A glutamate on the side of a helix offers a charged handhold beside a stretch of leucine, valine and isoleucine. It belongs to our target, a CdiI immunity protein domain-containing protein from Pseudomonas, and the binder facing it is a 125-residue nanobody.

The target sequence: MKTDQYANLSRLLGCYFHQDWTEEFSDSNHVFEEIVKCEPLSCLRDSVKEIEHLLSQPMTETDYSEIMTTTLGCYFEPSSEHTHYSDWLSKMAIYFTSQQ

The starting nanobody: QVQLQESGGGLVQPGSSLRLSCAASGFDFDDYAMHWVRQAPGKGPEWVSIILALGGITNYATSVKGRFSISRDNPSKTLYLQMNSLRPEDSAVYYCARVVYEDDPGNDYIGPDYRGQGTQVTVSS

Modelled complex:
């Protein structure tokens, strides 16, 4: 899968959910709050569109795990919050839309 | 000019179903998340549901979750609300609204952008 169609999402995930993100934030909700606080509304809007496109693809959770960790550089582990990547991404998109 | 036209309301008995429609024109419907909001007499607006631009991501107020289903048909520029197992407390005027962005032309507000007259739903007890 090409990564350039998810460039905005990849930048956000790599920057905020980096290798040591749990040293800075207690859970993913606090990271979402920081993203909304620090990022332009255009970035939030574009990220929502990229999330929607990603979730529209016929993928398994194994496919999500590969894309999220290797392609998009995300260090969030869904099991740590009793969720799946697809549900977690949906929550992010709703949160960003509510802040616009 | 942005227009939203709600339809499909009516007077029904408890336990009945209704399907509301919202016809959109005057903007790129496919680019906007959409809300359903309702307002009962003497009360403030109550958010009901949201659907994101591609239609794959939805959310609902707790009071309607499991009974209502939001959908959209982007080719026909139409938003829907399927309401099942209707209760007297669902009686309200229902409005569709688009989620507006701060950088949209002429927008000074954050939140739902109401442009329609609404459609009355009355569930007789």
């Amino acid at each position: 899968m090409k990564t350039d169609q998810y460039a905005n999402l990849s930048r956000l995930l790599g920057c905020y959910f980096h290798q040591d993100w749990t040293e800075e934030f207690s859970d993913s909700n606090h990271v979402f709050e920081e993203i909304v606080k620090c990022e332009p509304l255009s970035c939030l809007r574009d990220s929502v569109k990229e999330i929607e496109h990603l979730l529209s693809q016929p993928m398994t959770e194994t496919d999500y795990s590969e894309i999220m960790t290797t392609t998009l550089g995300c260090y969030f582990e869904p099991s740590s919050e009793h969720t799946h990547y697809s549900d977690w991404l949906s929550k992010m998109a709703i949160y960003f839309t509510s802040q616009q | 000019q942005v227009q939203l036209q709600e339809s499909g309301g009516g007077l029904v008995q408890p336990g009945s179903s209704l399907r509301l429609s919202c016809a959109a024109s005057g903007f790129d419907f496919d680019d906007y998340a959409m809300h359903w909001v309702r307002q009962a007499p003497g009360k403030g607006p109550e958010w009901v549901s949201i659907i994101l631009a591609l239609g794959g991501i939805t959310n609902y107020a707790t009071s309607v979750k499991g009974r209502f289903s939001i959908s959209r048909d982007n080719p026909s520029k139409t938003l829907y609300l399927q309401m099942n197992s209707l209760r007297p407390e669902d009686s309200a005027v229902y409005y569709c609204a688009r989620v507006v962005y701060e950088d949209d032309p002429g927008n000074d507000y954050i939140g739902p952008d109401y442009r329609g007259q609404g459609t009355q739903v009355t569930v007789s007890s």

Every structure and outcome here comes from a computer model, and none from an experiment. Residues are numbered sequentially along each chain, without antibody numbering.

That glutamate is target Glu52. The binder's CDR2 loop hydrogen-bonds to it through the backbone of Ala53 and Leu54, while CDR3 reaches target Arg45 with Tyr101 and Asp103. Each round makes a few swaps in the baseline, the best binder so far, and only an improvement is carried forward.

Round 1 tries Gly55Glu, Gly56Tyr and Ile57Val in CDR2. Gly55 grazes target Glu52, Gly56 has no steady partner, and Ile57 rests on target Glu52, Leu55, Ser90 and Ile94. Per the model, binding moves sharply downward from the baseline. No reliable pose emerges, though a new negative charge near Glu52 is a plausible liability.

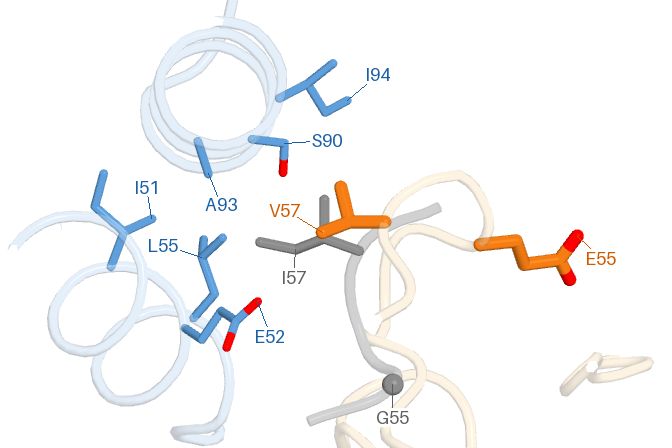
Ile57Val and Gly55Glu near target Glu52, Leu55 and Ile94, with old side chains gray, new ones orange and target residues blue. Only one of the repeated predictions is pictured each time, with dashes for its possible hydrogen bonds; the discussion ignores those that don't recur across predictions.

Round 2 combines Leu54His, Asp103Gly and Ile110Tyr. Leu54 lies against target Glu52, Asp103 forms a salt bridge with target Arg45, and Ile110 brushes target Gln100. The variant's predicted affinity comes out far behind the baseline's. The model cannot place it confidently, and losing the salt bridge may contribute.

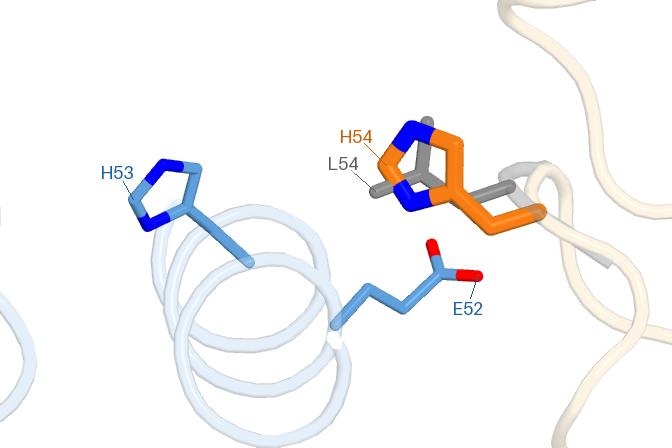
Leu54His beside target Glu52 and His53.

Round 3 brings Ala53Val, Leu54Tyr and Asp104Ile. The first two positions hold target Glu52 through their backbone, while Asp104 just reaches target Arg45. The expected affinity trails the baseline's by a wide margin. The pose is uncertain, but extra bulk could crowd those backbone bonds.

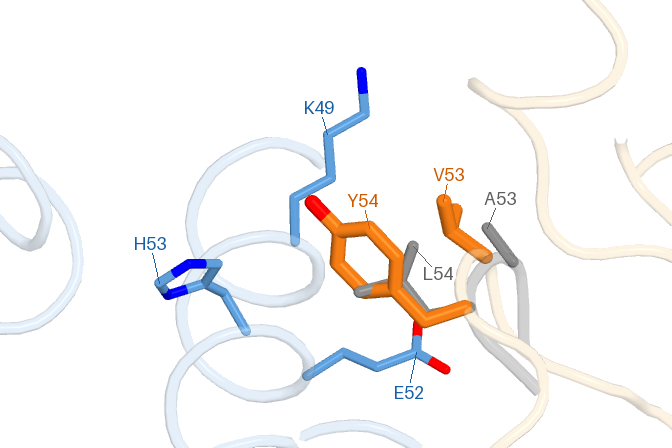
Leu54Tyr and Ala53Val near target Lys49, Glu52 and His53.

Round 4 visits all three loops with Ala33Ser, Leu54Asn and Tyr101Phe. Ala33 in CDR1 grazes target Thr97, Leu54 holds target Glu52, and Tyr101 leans on target Arg45 and Gln100. In simulations of the complex, this variant binds far more favorably, and it becomes the baseline.

Ser33 still only grazes Thr97. Asn54 keeps the old contacts and adds a hydrogen bond to the backbone of Glu52, which leucine's side chain cannot make. Phe101 settles against target Leu41, Leu44, Arg45 and Thr97, where the leucines suit a nonpolar ring. Binder Asp108 and Ile110 also gain contact with Leu41. In CDR2, Leu52 trades target Ile94 and Thr97 for Val48, and Ile57 leaves Glu52. The extra bond and CDR3 packing probably help, but no swap can be credited alone.

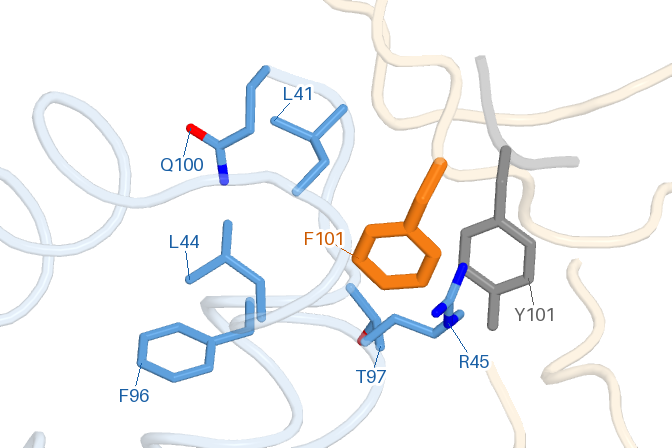
Tyr101Phe among target Leu41, Leu44, Arg45 and Thr97.

Round 5 makes Ile50Ala, Leu52Asn and Val99Tyr. Ile50 and Val99 both sit against target Thr97, and Leu52 covers target Val48, Glu52 and Ala93. Following these swaps, the nanobody is predicted to bind much more weakly. It finds no convincing pose, perhaps because CDR2 gives up hydrophobic surface while CDR3 must fit a large ring.

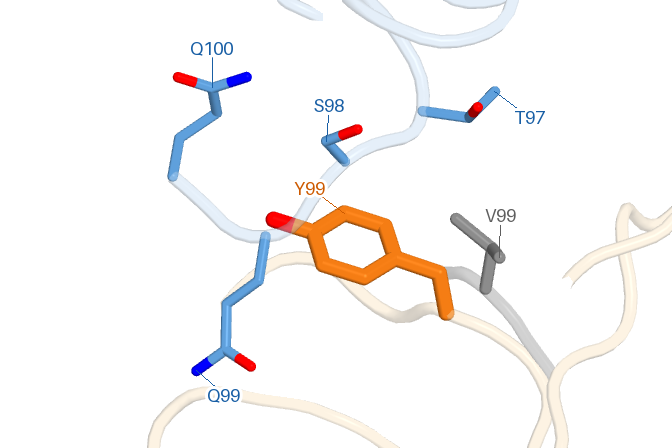
Val99Tyr, overlaid on the baseline pose, near target Thr97 and Gln99.

Round 6 tests Ala53Pro, Val99Leu and Asp108Ser, where the old residues meet target Glu52, Thr97 and Leu41, respectively. Per the model, binding falls far below the baseline. The nanobody docks differently: Leu99 touches target Val48, Ala93 and Thr97, while Pro53 and Ser108 have no steady partners. Proline lacks a backbone NH to donate to Glu52, which may help explain the shift.

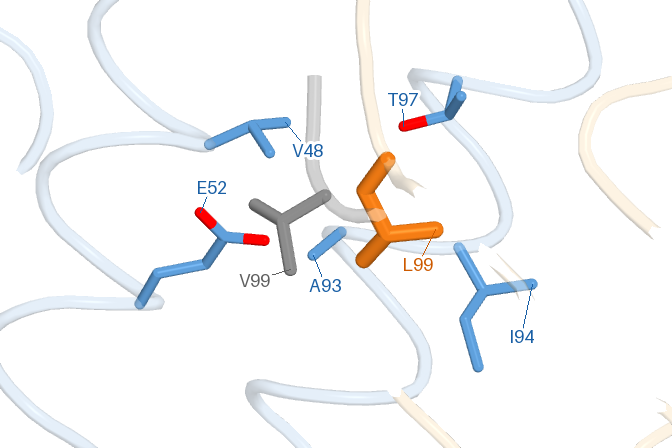
Val99Leu near target Val48, Ala93 and Thr97, with the old binder overlaid on the new pose.

Round 7 pairs Ile50Tyr with Ile110Leu. Both isoleucines touch target Thr97, and Ile110 also meets target Leu41 and Gln100, sharing a backbone hydrogen bond with the latter. Set against the baseline, computed affinity comes out far behind. No dependable pose results, so the packing around Thr97 may be sensitive to shape.

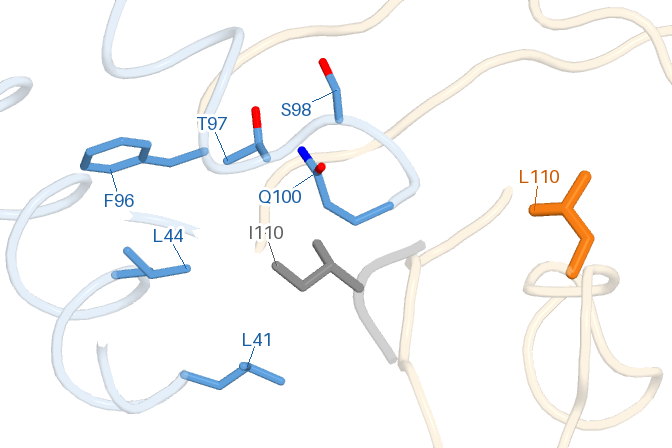
Ile110Leu, on the baseline pose, near target Leu41, Thr97 and Gln100.

Round 8 introduces Asp31Arg and Phe101Val. Asp31 skims target Lys49, and Phe101 lies against target Leu41, Leu44, Arg45 and Thr97. The modelled affinity badly trails the baseline's. Placement is uncertain, but valine probably cannot cover what the ring did, and arginine could repel Lys49.

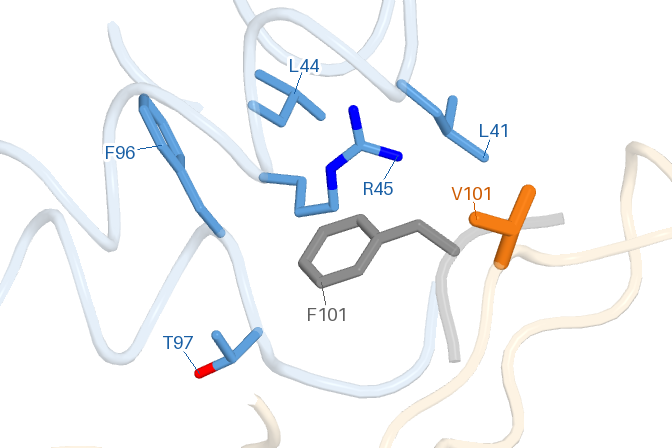
Phe101Val, on the baseline pose, among target Leu41, Leu44 and Arg45.

Round 9 puts Ala53His and Ile57Tyr into CDR2. Ala53 bonds to target Glu52, and Ile57 rests on target Leu55, Ser90 and Ile94. In simulations, the variant binds far less favorably than the baseline. It has no settled pose, and two rings may be too bulky this close to the helices.

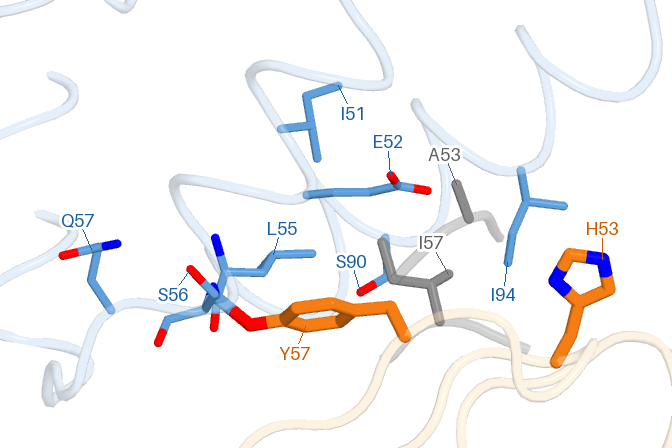
Ile57Tyr and Ala53His near target Glu52, Leu55 and Ile94.

Round 10 tries Ala53Ile, Val99Ala and Tyr109Phe. Ala53 holds target Glu52, Val99 meets target Thr97, and Tyr109 brushes target Leu41 and Gln99. After these swaps, predicted binding is much weaker. With no trustworthy pose, crowding at 53 and lost packing at 99 remain guesses.

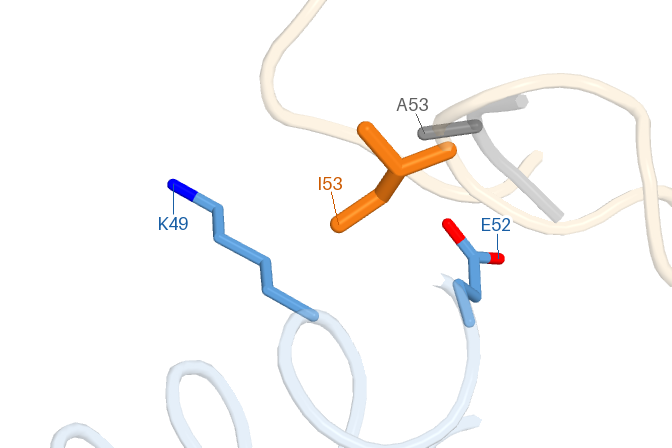
Ala53Ile beside target Lys49 and Glu52.

Round 11 combines Ser33Ile, Phe101Tyr and Asp108Asn. Ser33 grazes target Thr97, Phe101 sits on the target's Leu41 and Leu44 patch, and Asp108 touches Leu41 too. Per the model, binding moves neither clearly up nor down, so the baseline stays.

Tyr101 keeps target Leu41, Leu44 and Arg45, exchanging contact with Thr97 for a hydrogen bond to the backbone of target Phe96. Asn108 stays on Leu41, and Ile33 only skims target Val48 and Thr97. Binder Trp47 gains target Gln99, but Leu52 loses target Ala93 and Ile110 loses target Gln100. The gains and losses may simply cancel.

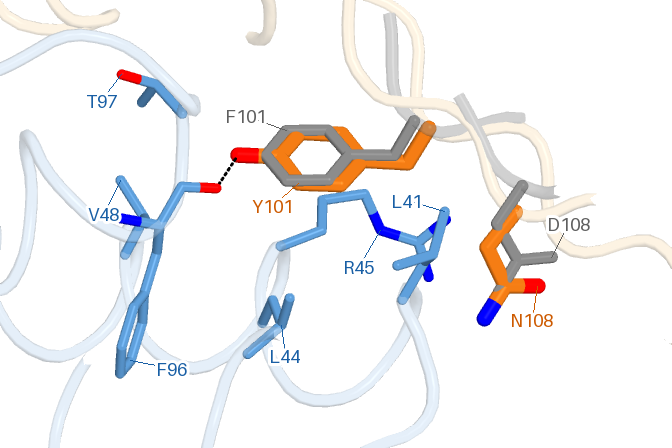
Phe101Tyr and Asp108Asn near target Leu41, Arg45 and Phe96.

Round 12 makes Ala53Pro, Val99Asp and Pro112Leu, at positions that contact target Glu52, Thr97 and Gln99, respectively. Predicted affinity comes out far behind the baseline's. The pose is unresolved, though removing a backbone donor and burying a charge against Thr97 could both be costly.

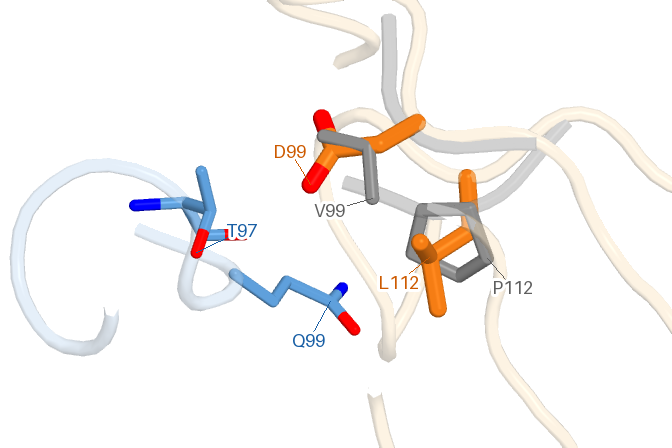
Val99Asp and Pro112Leu, on the baseline pose, near target Thr97 and Gln99.

Round 13 pairs Asp103Met with Tyr109Leu. In this baseline both old residues only brush target Leu41, and Tyr109 also skims target Gln99. The computed affinity trails the baseline's by a long way, with no reliable pose. Such light contacts do not explain the loss.

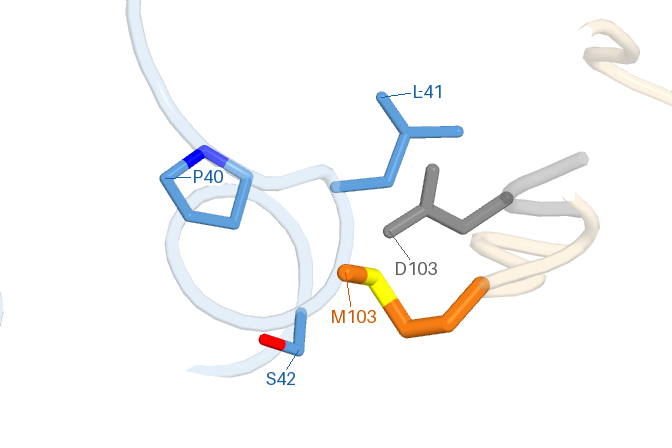
Asp103Met, on the baseline pose, near target Pro40, Leu41 and Ser42.

Round 14 tests Gly55Lys, Val99Lys and Tyr109Phe. Val99 presses on target Thr97, while Gly55 grazes target Glu52 and Tyr109 grazes target Leu41 and Gln99. In simulations, this variant binds much less favorably than the baseline. It cannot be placed with confidence, and a long, charged lysine is probably a poor substitute for compact valine.

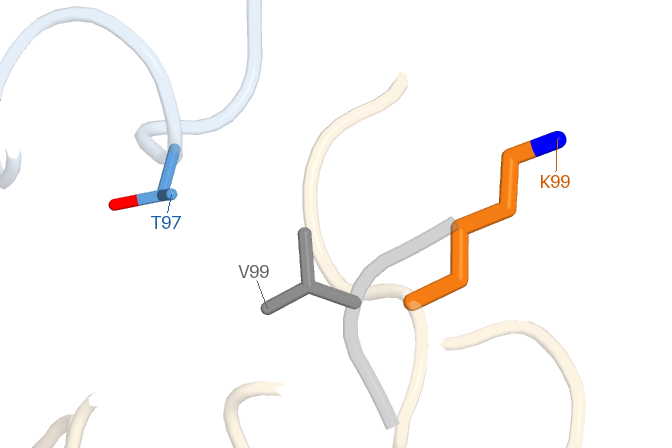
Val99Lys, on the baseline pose, beside target Thr97.

Round 15 brings Ser33Arg, Ile110Thr and Gly111Lys. Ile110 spans target Leu41, Thr97 and Gln100, while Ser33 and Gly111 lightly touch target Thr97 and Gln99, respectively. Following the swaps, the nanobody is expected to bind far more weakly. No clear pose appears, possibly because threonine offers less hydrophobic surface and two long cations need room.

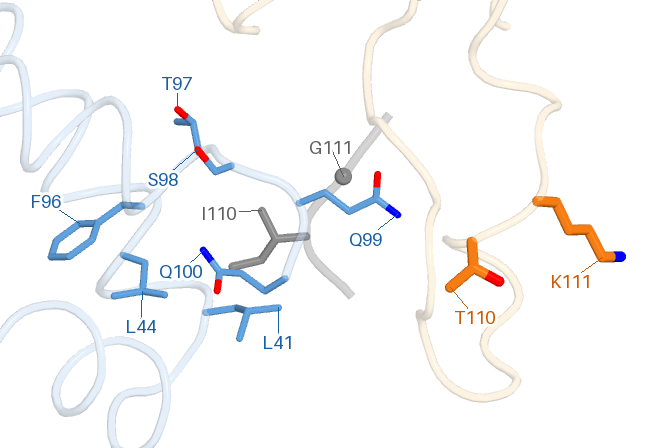
Ile110Thr and Gly111Lys, on the baseline pose, near target Leu41, Thr97 and Gln99.

Round 16 tries Ala53Pro, Phe101Tyr and Asn107Gly. Ala53 bonds to target Glu52, Phe101 covers the target's leucine patch, and Asn107 has no steady partner. Per the model, binding drops steeply from the baseline, leaving no dependable pose. Since round 11 tolerates Tyr101, suspicion falls on the proline or a glycine-loosened CDR3.

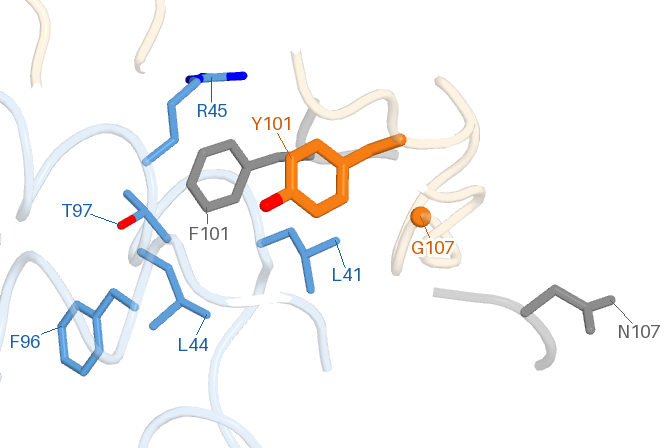
Phe101Tyr and Asn107Gly, on the baseline pose, with target Leu41, Arg45 and Phe96.

Round 17 combines Phe101Tyr, Asp108Leu and Gly111Ser. Phe101 and Asp108 share target Leu41, and Gly111 skims target Gln99. Set against the baseline, modelled affinity comes out far behind. The pose is uncertain, but leucine at 108 or the loss of glycine's flexibility might distort the loop.

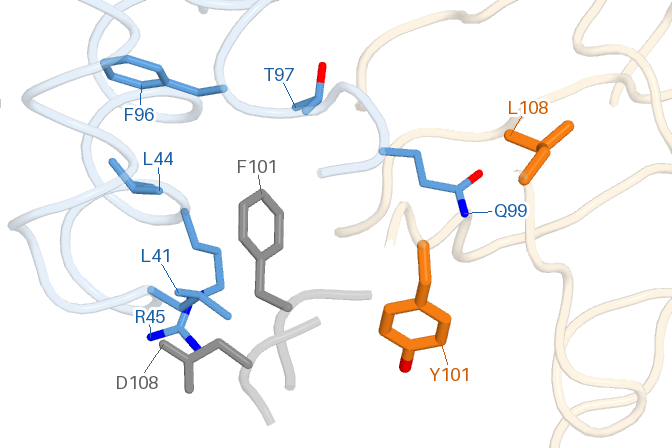
Phe101Tyr and Asp108Leu, on the baseline pose, near target Leu41, Leu44 and Phe96.

Round 18 pairs Phe101Tyr with Asp108Ser. Phe101 contacts target Leu41, Leu44, Arg45 and Thr97, and Asp108 rests on Leu41. The predicted affinity exceeds the baseline's, and both swaps are kept.

Tyr101 again holds Leu41, Leu44 and Arg45 and hydrogen-bonds to the backbone of target Phe96, while Ser108 stays on Leu41. Binder Ile110 exchanges target Gln100 for Ser98 and Gln99, and binder Pro112 loses Gln99. A small, uncharged serine may suit the leucine better than aspartate while the tyrosine adds its bond. Both swaps also appear in losing variants, so any benefit seems to depend on their company.

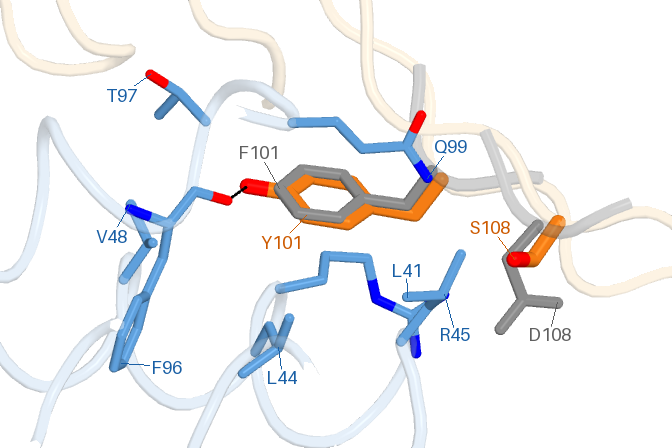
Phe101Tyr and Asp108Ser near target Leu41, Leu44, Arg45 and Phe96.

The round 18 design is the best overall, predicted to bind far better than the start. Because position 101 returns to tyrosine, its net swaps are Ala33Ser, Leu54Asn and Asp108Ser.

Its sequence: QVQLQESGGGLVQPGSSLRLSCAASGFDFDDYSMHWVRQAPGKGPEWVSIILANGGITNYATSVKGRFSISRDNPSKTLYLQMNSLRPEDSAVYYCARVVYEDDPGNSYIGPDYRGQGTQVTVSS

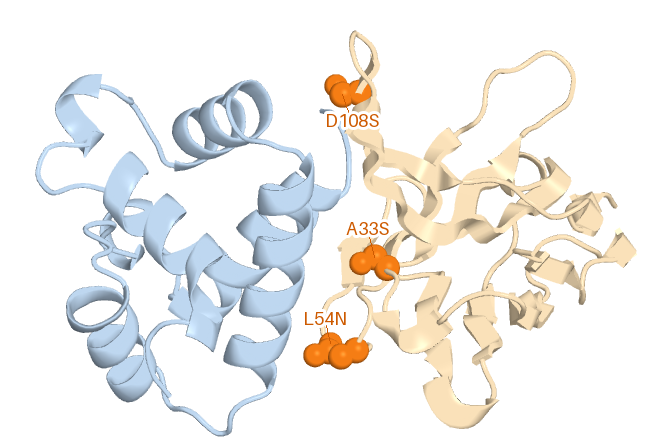
The whole final complex, with the target pale blue, the binder pale orange and side chains that differ from the start as orange spheres.

So what does this target want? At its Glu52, the predictions favor backbone hydrogen bonds from CDR2, with a small alanine at binder position 53 and an asparagine at 54 that can bond back to the target's backbone. Around that anchor, they favor aliphatic binder residues: Leu52 on target Val48 and Ala93, Ile57 on target Leu55 and Ile94, and Ile50, Val99 and Ile110 around target Thr97. At the target's Leu41 and Leu44 patch, they favor an aromatic ring at binder position 101, with tyrosine alongside Ser108 faring best.

The predictions argue against proline or bulk at binder position 53, charge or a change of size at 99, rings at 50 and 57, and a small side chain at 101. These swaps all arrive with others, so each warning is an inference. Even lightly touching CDR3 positions such as 103 and 109 deserve care, since changing them together is enough to lose much of the predicted binding.